The target is mouse thioredoxin-like protein 4A.

Target sequence: MSYMLPHLHNGWQVDQAILSEEDRVVVIRFGHDWDPTCMKMDEVLYSIAEKVKNFAVIYLVDITEVPDFNKMYELYDPCTVMFFFRNKHIMIDLGTGNNNKINWAMEDKQEMVDIIETVYRGARKGRGLVVSPKDYSTKYRY

Starting antibody Fv, numbered sequentially along each chain: VH: QVQLQESGPGLVKPSQTLSLTCSFSGFSLSISGGSIGWIRQPSGKGLEWLAHIESDDEKYYNPSLKSRLTISKDTSKNQVSLKITSVTAADTAVYFCAHALFFSGKFRYWGQGTLVTVSS VL: DIQMTQSTSSLSASVGDRVTITCRASQSIRKFLNWYQQKPGKAVKLLIYYASFLESGVPSRFSGSGSGTDYTLTISSLQQEDFATYFCQQDSDGPVTFGQGTKLEIK

Predicted complex (target, then binder):
């Protein structure tokens, strides 16, 4: 389903996508459309995109095509999802010890919507860090 | 599992202060624990949100009642309290506490409620 | 403040019926709309959140829809245990507000 979501093809487009939203979370999946972990994540992201459009927009970025952010965001995992609001990176405490990103294939659609809503509501209050409704520390350690 | 239990005086005289306590278990009100809200229901009537308190101690009040309401928490006891000053017969209701996700008003878990009657 | 209106206070239906309950907001709430079920002697139960997401453990005969100001709760085949009062509630902006409730009664 990766081809069904909008792609950003260079660093300028990523910067503009993050800047262009005044009242929606910008969700960016960094990785590759062909990667099995990204394919699982992208299916969830595609399935929810219309449902969350009032408070979020979702973009895909190929980390080889757009290497600009790799060092800055430590994009060394096969799949990375990050959240931005009003030109700020919004951190989320998932219980994993990494508050900067989701770096596994989240398979539950309702859990992903809950995470995005939590980011939206916290970021609108001026928070740079929010807490996930669910603790993922045990799932991450597979 | 998540459980909430309201406790209150049952009967309160007009002009007095009504004090309610919500005792909860199965989650923690730390910065990650969400919020506790108070909702009331007069007999035969609808639900009215009163207040909620978030894990970071940020407080929200129904504007029509704000001058009479005080919400607070005691995280060491897993309790949230609500005070309503200068009560009248219009404050007679069943009072519920409920748990919501952080920053939302999505009340997932509710207590069974406690009846408070304001009567001379 | 955003006012929530459930224009029908009471609705009669029979087991097996399809039932629709409506809720209207005084301004757009962008699908930030929750549905609750209340039965005497029981804790209030969240059924639907964000207009259409089914809460865990809620039977699939319940569904929600709507956008903007107009929302519905549908029970596709009414069961005996579904006779209750149903409330809509917004958590979009400002103070949390509830609809007046719709009591679903046995016909």

All structures and binding effects here are computed, and only experiments could confirm them.

After light-chain Glu55Gln, the predicted affinity for the target is higher. This CDR-L2 glutamate has no stable contact, and the glutamine only grazes target Gln110. Elsewhere, heavy-chain Gly33 gains a backbone-to-backbone hydrogen bond with target Ser132, and heavy-chain Arg108 gains a salt bridge with target Asp114, so the benefit may be indirect. This variant becomes the template, the best design so far, on which the next substitution is made.

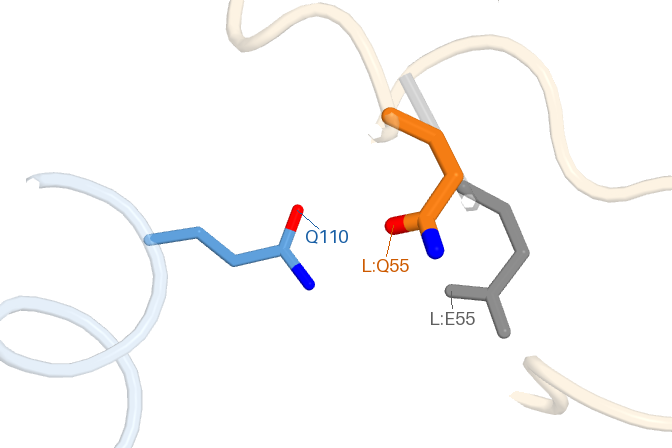
Light-chain Glu55Gln, with the old side chain in gray, the new one in orange and target Gln110 in blue. These views use one predicted model apiece and draw its polar contacts as dashes; the discussion ignores those that don't recur across predictions.

Heavy-chain Phe102Gln pushes predicted binding slightly upward. In CDR-H3, the phenylalanine rests against target Thr118, whereas the glutamine hydrogen-bonds to the backbone of target Val131. An amide can pair with exposed backbone as a phenyl ring cannot, which may account for the small gain. The template now carries both glutamines.

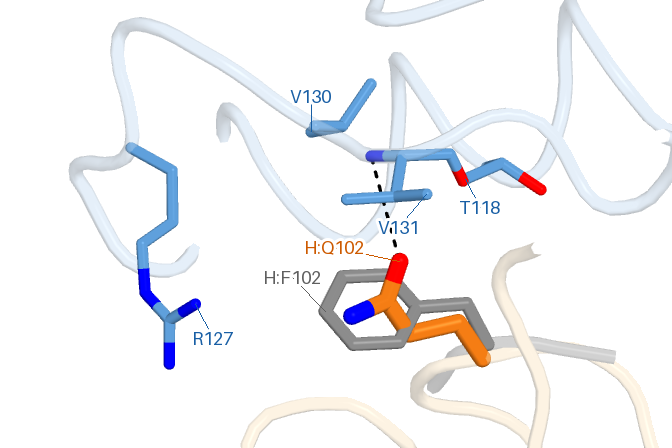
Heavy-chain Phe102Gln with target Thr118, Arg127, Val130 and Val131.

Light-chain Arg30Ser brings essentially no change in computed binding. The CDR-L1 arginine forms a salt bridge with target Asp23 and a hydrogen bond with Tyr120, but it also lies near the target's positive Arg124. Serine merely brushes target Asn54. Attraction and repulsion disappear together and may cancel. The template keeps arginine.

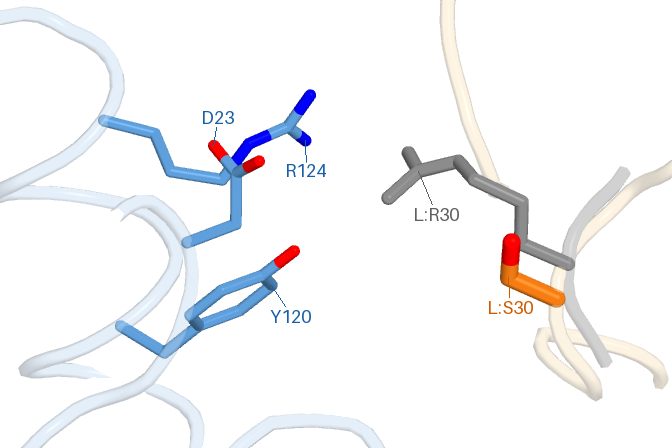
Light-chain Arg30Ser with target Asp23, Tyr120 and Arg124.

With heavy-chain Gln102Leu, modelled binding deteriorates versus the template. Leucine gives up the hydrogen bond to the backbone of target Val131 and leans on Thr118, much as phenylalanine does. Because leucine and glutamine are similar in size, the result suggests that polarity matters here. Glutamine stays.

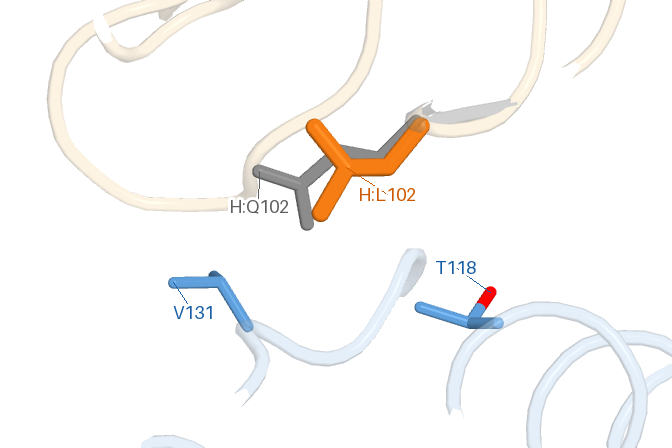
Heavy-chain Gln102Leu with target Thr118 and Val131.

Heavy-chain Lys106Asn keeps predicted binding about steady. The CDR-H3 lysine forms a salt bridge with target Glu117, which the shorter, neutral asparagine hardly reaches. Meanwhile, heavy-chain Phe103 gains packing against target Thr118 and Val130. Either that compensates or the salt bridge is worth little, as is common when water competes for the charges. The template is unchanged.

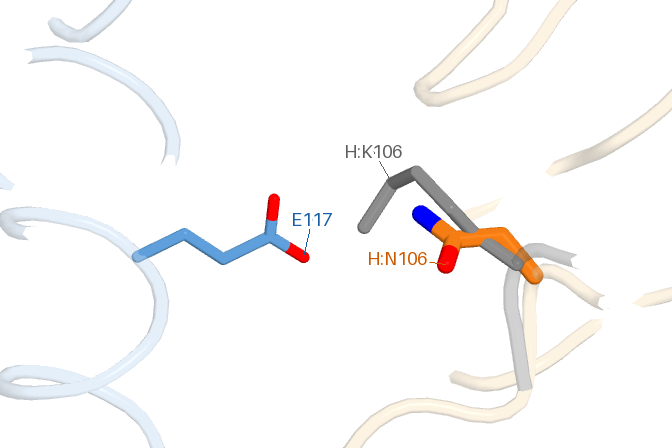
Heavy-chain Lys106Asn beside target Glu117.

Against the target, heavy-chain Gln102Ile makes for a worse predicted binder. Isoleucine lies against target Glu117, Thr118 and Pro133, but its side chain cannot hydrogen-bond to Val131. Phenylalanine, leucine and isoleucine all trail glutamine, so added nonpolar contact seems a poor exchange for a polar group at this position. Glutamine is retained.

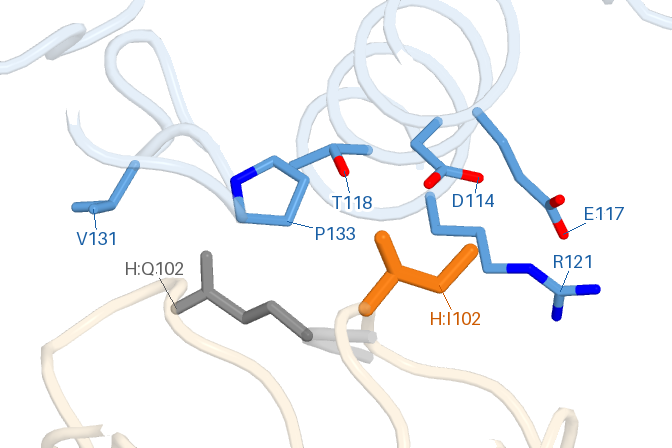
Heavy-chain Gln102Ile among target residues including Glu117, Thr118, Val131 and Pro133.

After light-chain Gln55Glu, the computed affinity is about the same. In the current template the glutamine hydrogen-bonds to target Gln110, which the restored glutamate only skims, and heavy-chain Lys106 gains a salt bridge with target Asp114. Reversing the first substitution thus has no clear cost, suggesting that its value depends on the surrounding sequence. The template keeps glutamine.

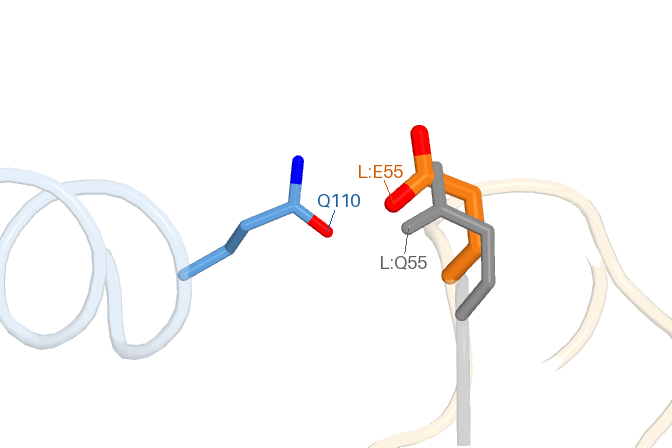
Light-chain Gln55Glu beside target Gln110.

Heavy-chain Gly33Phe pushes modelled binding downward. The CDR-H1 glycine pairs its backbone with that of target Ser132. Phenylalanine loses this hydrogen bond and settles against target Asp135, while heavy-chain Ile31 loses its own contact there. The bulky ring probably keeps the two backbones from approaching closely, and it is not adopted.

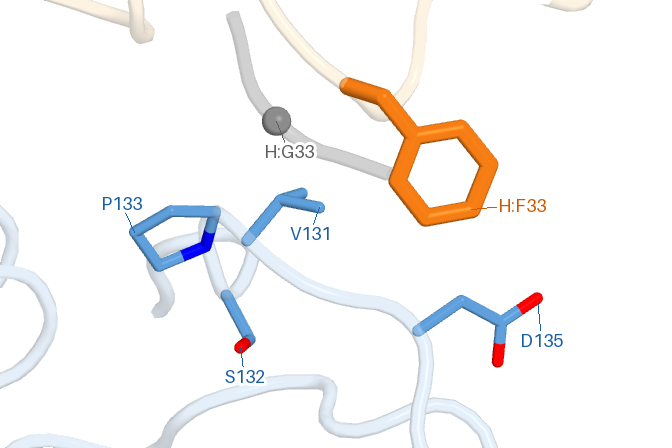
Heavy-chain Gly33Phe with target Val131, Ser132, Pro133 and Asp135.

Heavy-chain Gly33Ser gives no real change in predicted binding. Serine preserves the backbone pairing with target Ser132 and adds side-chain hydrogen bonds to the backbone of Val131 and Ser132. However, heavy-chain Gln102 loses its bond to target Val131, and heavy-chain Glu58 its salt bridge with target Arg127. A small residue appears to fit, with gains and losses in balance. Glycine remains.

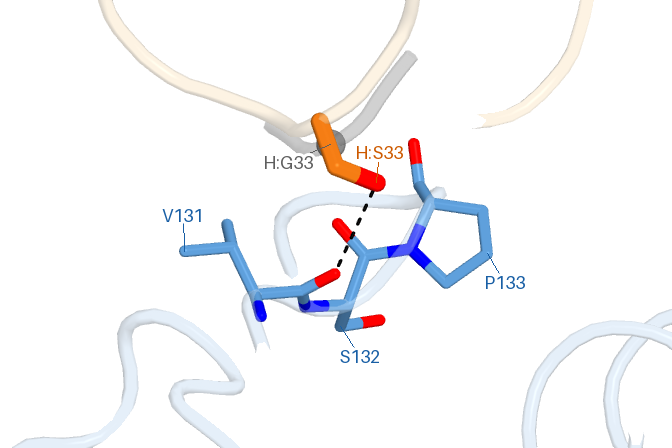
Heavy-chain Gly33Ser with target Val131, Ser132 and Pro133.

With heavy-chain Asp56Arg, computed binding falls below that of the template. The CDR-H2 aspartate forms a salt bridge with target Arg127, whereas the new arginine lies against target Val131. Reversing the charge removes an attraction and brings a positive group toward a basic patch, which likely explains the loss. Aspartate is kept.

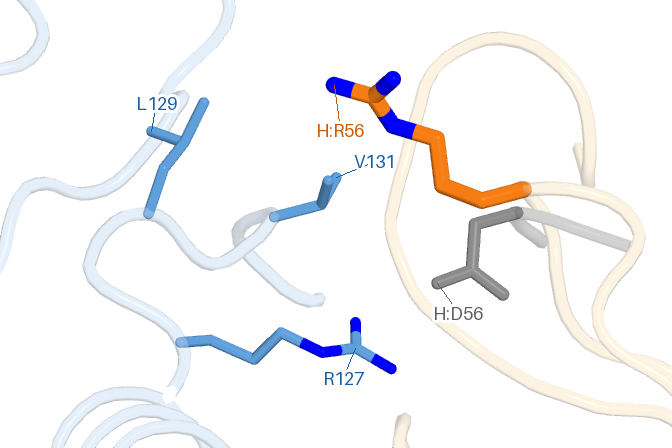
Heavy-chain Asp56Arg with target Arg127, Leu129 and Val131.

Heavy-chain Ser104Gly probably lowers predicted binding. The CDR-H3 serine sits against target Arg121, and glycine retains little of that contact. Nearby, heavy-chain Leu101 loses its packing with target Asp114 and Pro133. Glycine frees the backbone as well as removing a side chain, so it may leave the loop less well organized. Serine stays in the template.

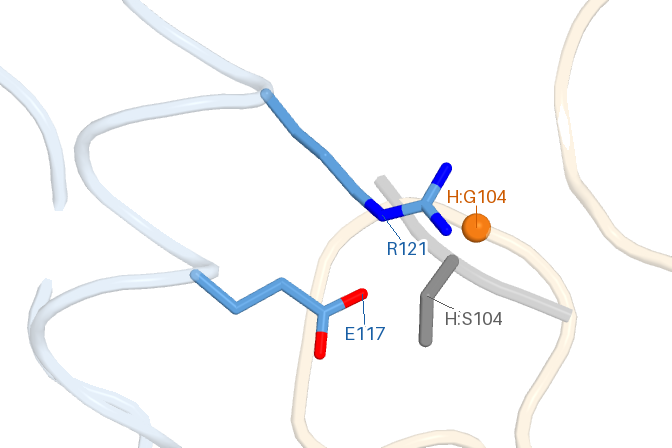
Heavy-chain Ser104Gly with target Glu117 and Arg121.

Light-chain Ser92Pro makes for a binder of roughly unchanged predicted strength. The CDR-L3 serine scarcely meets target Arg121, and proline has no lasting contact, so little is directly at stake. Light-chain Arg30 loses its bonds to target Asp23 and Tyr120, another hint that these are dispensable, although new contacts elsewhere may compensate. Proline is not carried forward.

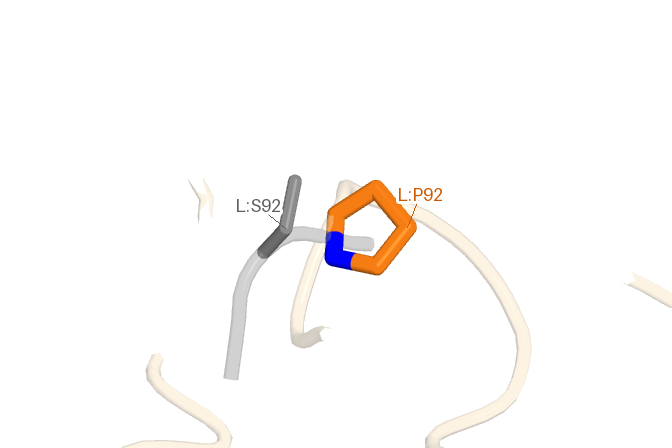
Light-chain Ser92Pro, with no target residue near enough to be drawn.

After heavy-chain Ile31Lys, the expected affinity is much the same. The CDR-H1 isoleucine rests on target Asp135. A lysine could in principle pair with that acid, but in the model it only grazes target Val131. Placing an opposite charge nearby does not ensure a salt bridge. The template keeps isoleucine.

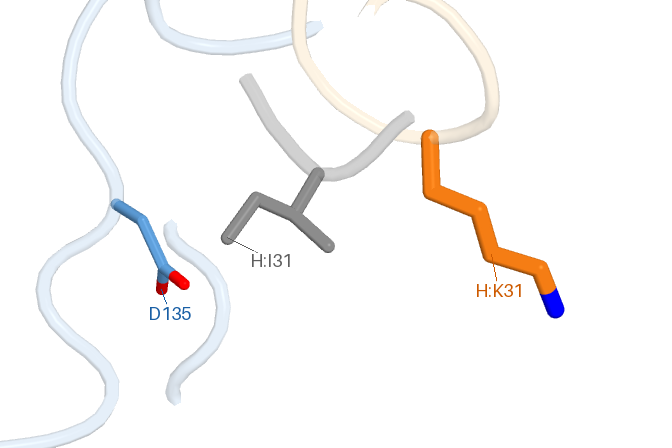
Heavy-chain Ile31Lys beside target Asp135.

Light-chain Phe32Glu pushes predicted binding sharply downward. The CDR-L1 phenylalanine lies against Tyr120 and Arg121 on a target helix, offering a flat face that suits both an aromatic ring and an arginine side chain. With glutamate, the antibody can no longer be placed reliably, so its new contacts cannot be interpreted. The ring appears to be an anchor that a negative charge cannot replace, even beside an arginine. Phenylalanine is retained.

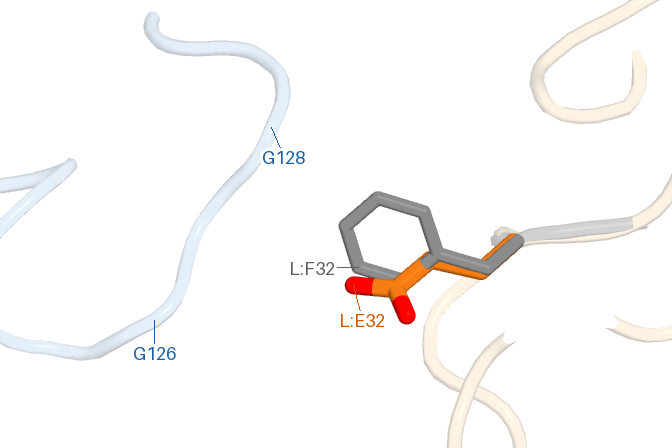
Light-chain Phe32Glu, with the old binder laid onto the new pose and target Gly126 and Gly128 drawn.

Light-chain Lys31Ala yields a better predicted binder. In this CDR-L1 position, both lysine and alanine make only glancing contact with target Asn54. The gains lie elsewhere: light-chain Arg30 forms a backbone hydrogen bond with target Asn54, light-chain Tyr50 meets target Lys51, and heavy-chain Arg108 meets target Gln110. Removing a long, positive side chain may let its neighbours settle closer to a surface rich in basic residues. Alanine joins the two glutamines in the template.

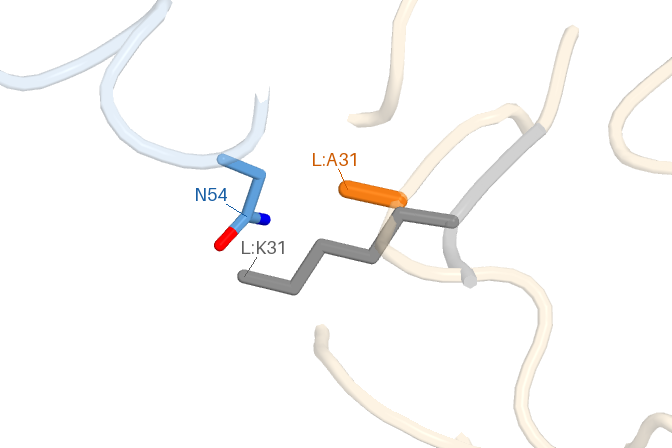
Light-chain Lys31Ala beside target Asn54.

With heavy-chain Phe103Glu, modelled binding deteriorates versus the new template. The CDR-H3 phenylalanine spreads across target Arg121, Gly122, Lys125 and Arg127, and its backbone hydrogen-bonds to Arg121. Glutamate trades these contacts for salt bridges with target Lys125 and Arg127. Lysine and arginine have long nonpolar stems, and covering them seems more valuable here than pairing with their charged tips. The substitution is dropped.

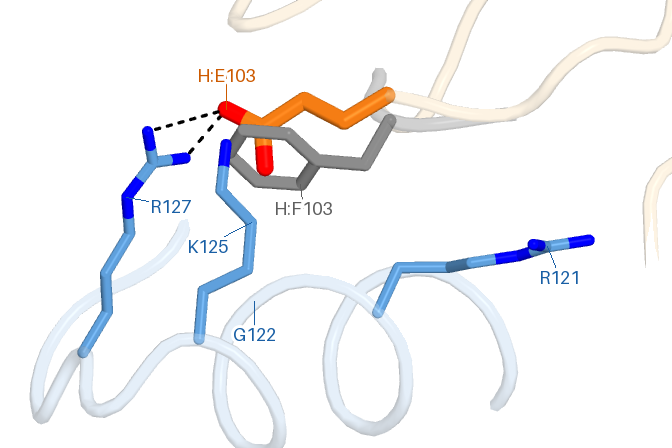
Heavy-chain Phe103Glu with target Arg121, Gly122, Lys125 and Arg127.

Heavy-chain Arg108Glu lowers computed binding. This CDR-H3 arginine runs alongside target Gln110 and forms a salt bridge with Asp114, while glutamate finds no stable partner. It is shorter and shares the aspartate's charge, both plausible reasons for the loss. The template keeps arginine.

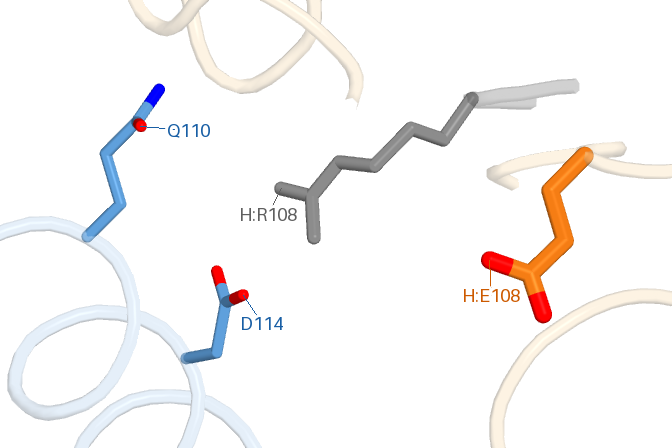
Heavy-chain Arg108Glu with target Gln110 and Asp114.

Against the target, heavy-chain Phe103Trp makes for an essentially equal binder in the predictions. Tryptophan covers the same target residues as phenylalanine and reaches Val130 too, but the pose shifts and the backbone hydrogen bond to target Arg121 disappears. Taken with the glutamate variant, this suggests that the site favors an aromatic face but gains nothing from a larger one. Phenylalanine stays.

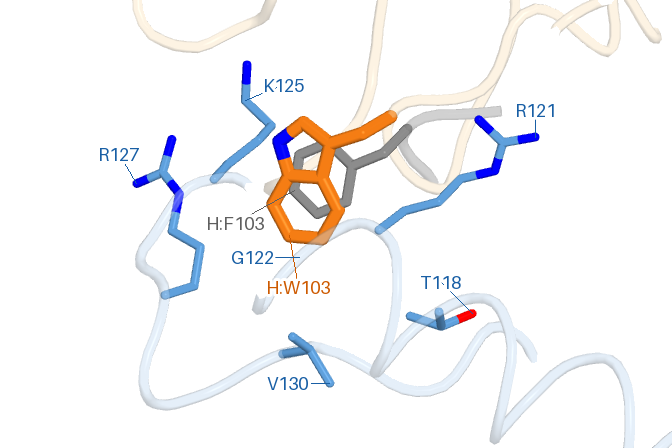
Heavy-chain Phe103Trp with target Thr118, Arg121, Gly122, Lys125, Arg127 and Val130.

After heavy-chain Leu101Gly, the predicted affinity is about level. The CDR-H3 leucine contacts target Asp114 and Pro133, whereas glycine only brushes Pro133. Heavy-chain Gln102 gains packing with target Val131, and heavy-chain Arg108 gains a hydrogen bond to target Gln110, which may offset the missing side chain. The template is left as it is.

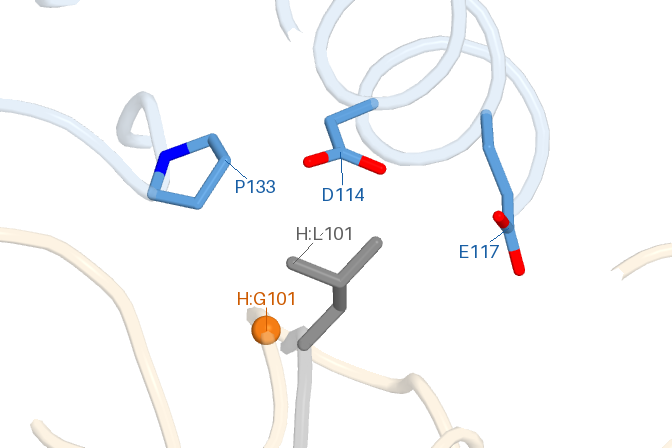
Heavy-chain Leu101Gly with target Asp114, Glu117 and Pro133.

The best design overall combines light-chain Glu55Gln, heavy-chain Phe102Gln and light-chain Lys31Ala. It is predicted to bind far better than the starting antibody, with moderate confidence in its modelled interface.

Final design: VH: QVQLQESGPGLVKPSQTLSLTCSFSGFSLSISGGSIGWIRQPSGKGLEWLAHIESDDEKYYNPSLKSRLTISKDTSKNQVSLKITSVTAADTAVYFCAHALQFSGKFRYWGQGTLVTVSS VL: DIQMTQSTSSLSASVGDRVTITCRASQSIRAFLNWYQQKPGKAVKLLIYYASFLQSGVPSRFSGSGSGTDYTLTISSLQQEDFATYFCQQDSDGPVTFGQGTKLEIK

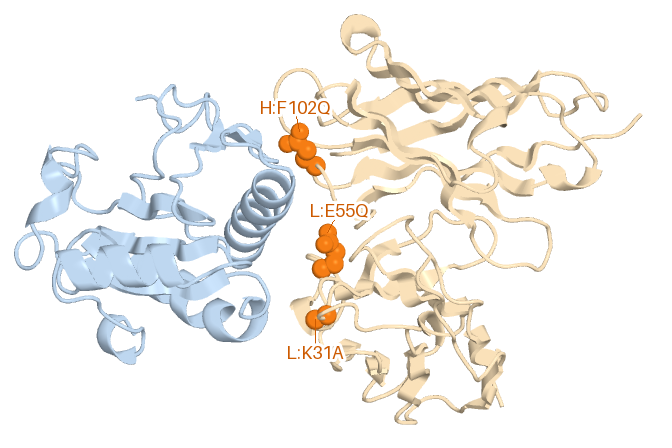
The whole final complex, with the target in pale blue, the binder in pale orange and the side chains that differ from the start as orange spheres.

For this target, the predictions favor aromatic side chains around target Arg121. Light-chain position 32 is best left as phenylalanine, and heavy-chain position 103 accepts phenylalanine or tryptophan. Glutamate is to be avoided at both, especially the light-chain site, despite the positive charges nearby. Charge matching is favored at other positions: heavy-chain Asp56 opposite target Arg127, and heavy-chain Arg108 opposite target Asp114. Reversing either charge weakens predicted binding.

Along the target backbone at Val131 and Ser132, the predictions favor a polar glutamine over hydrophobic residues at heavy-chain position 102, and glycine or serine over a bulky ring at heavy-chain position 33. Serine is probably preferable to glycine at heavy-chain position 104. At the margins, small, neutral alanine is favored over lysine at light-chain position 31, while the advantage of light-chain Gln55 appears to depend on context. Light-chain positions 30 and 92 and heavy-chain positions 31, 101 and 106 each tolerate the one substitution tried, so their contacts look less important to preserve than the aromatic packing and the two matched charges.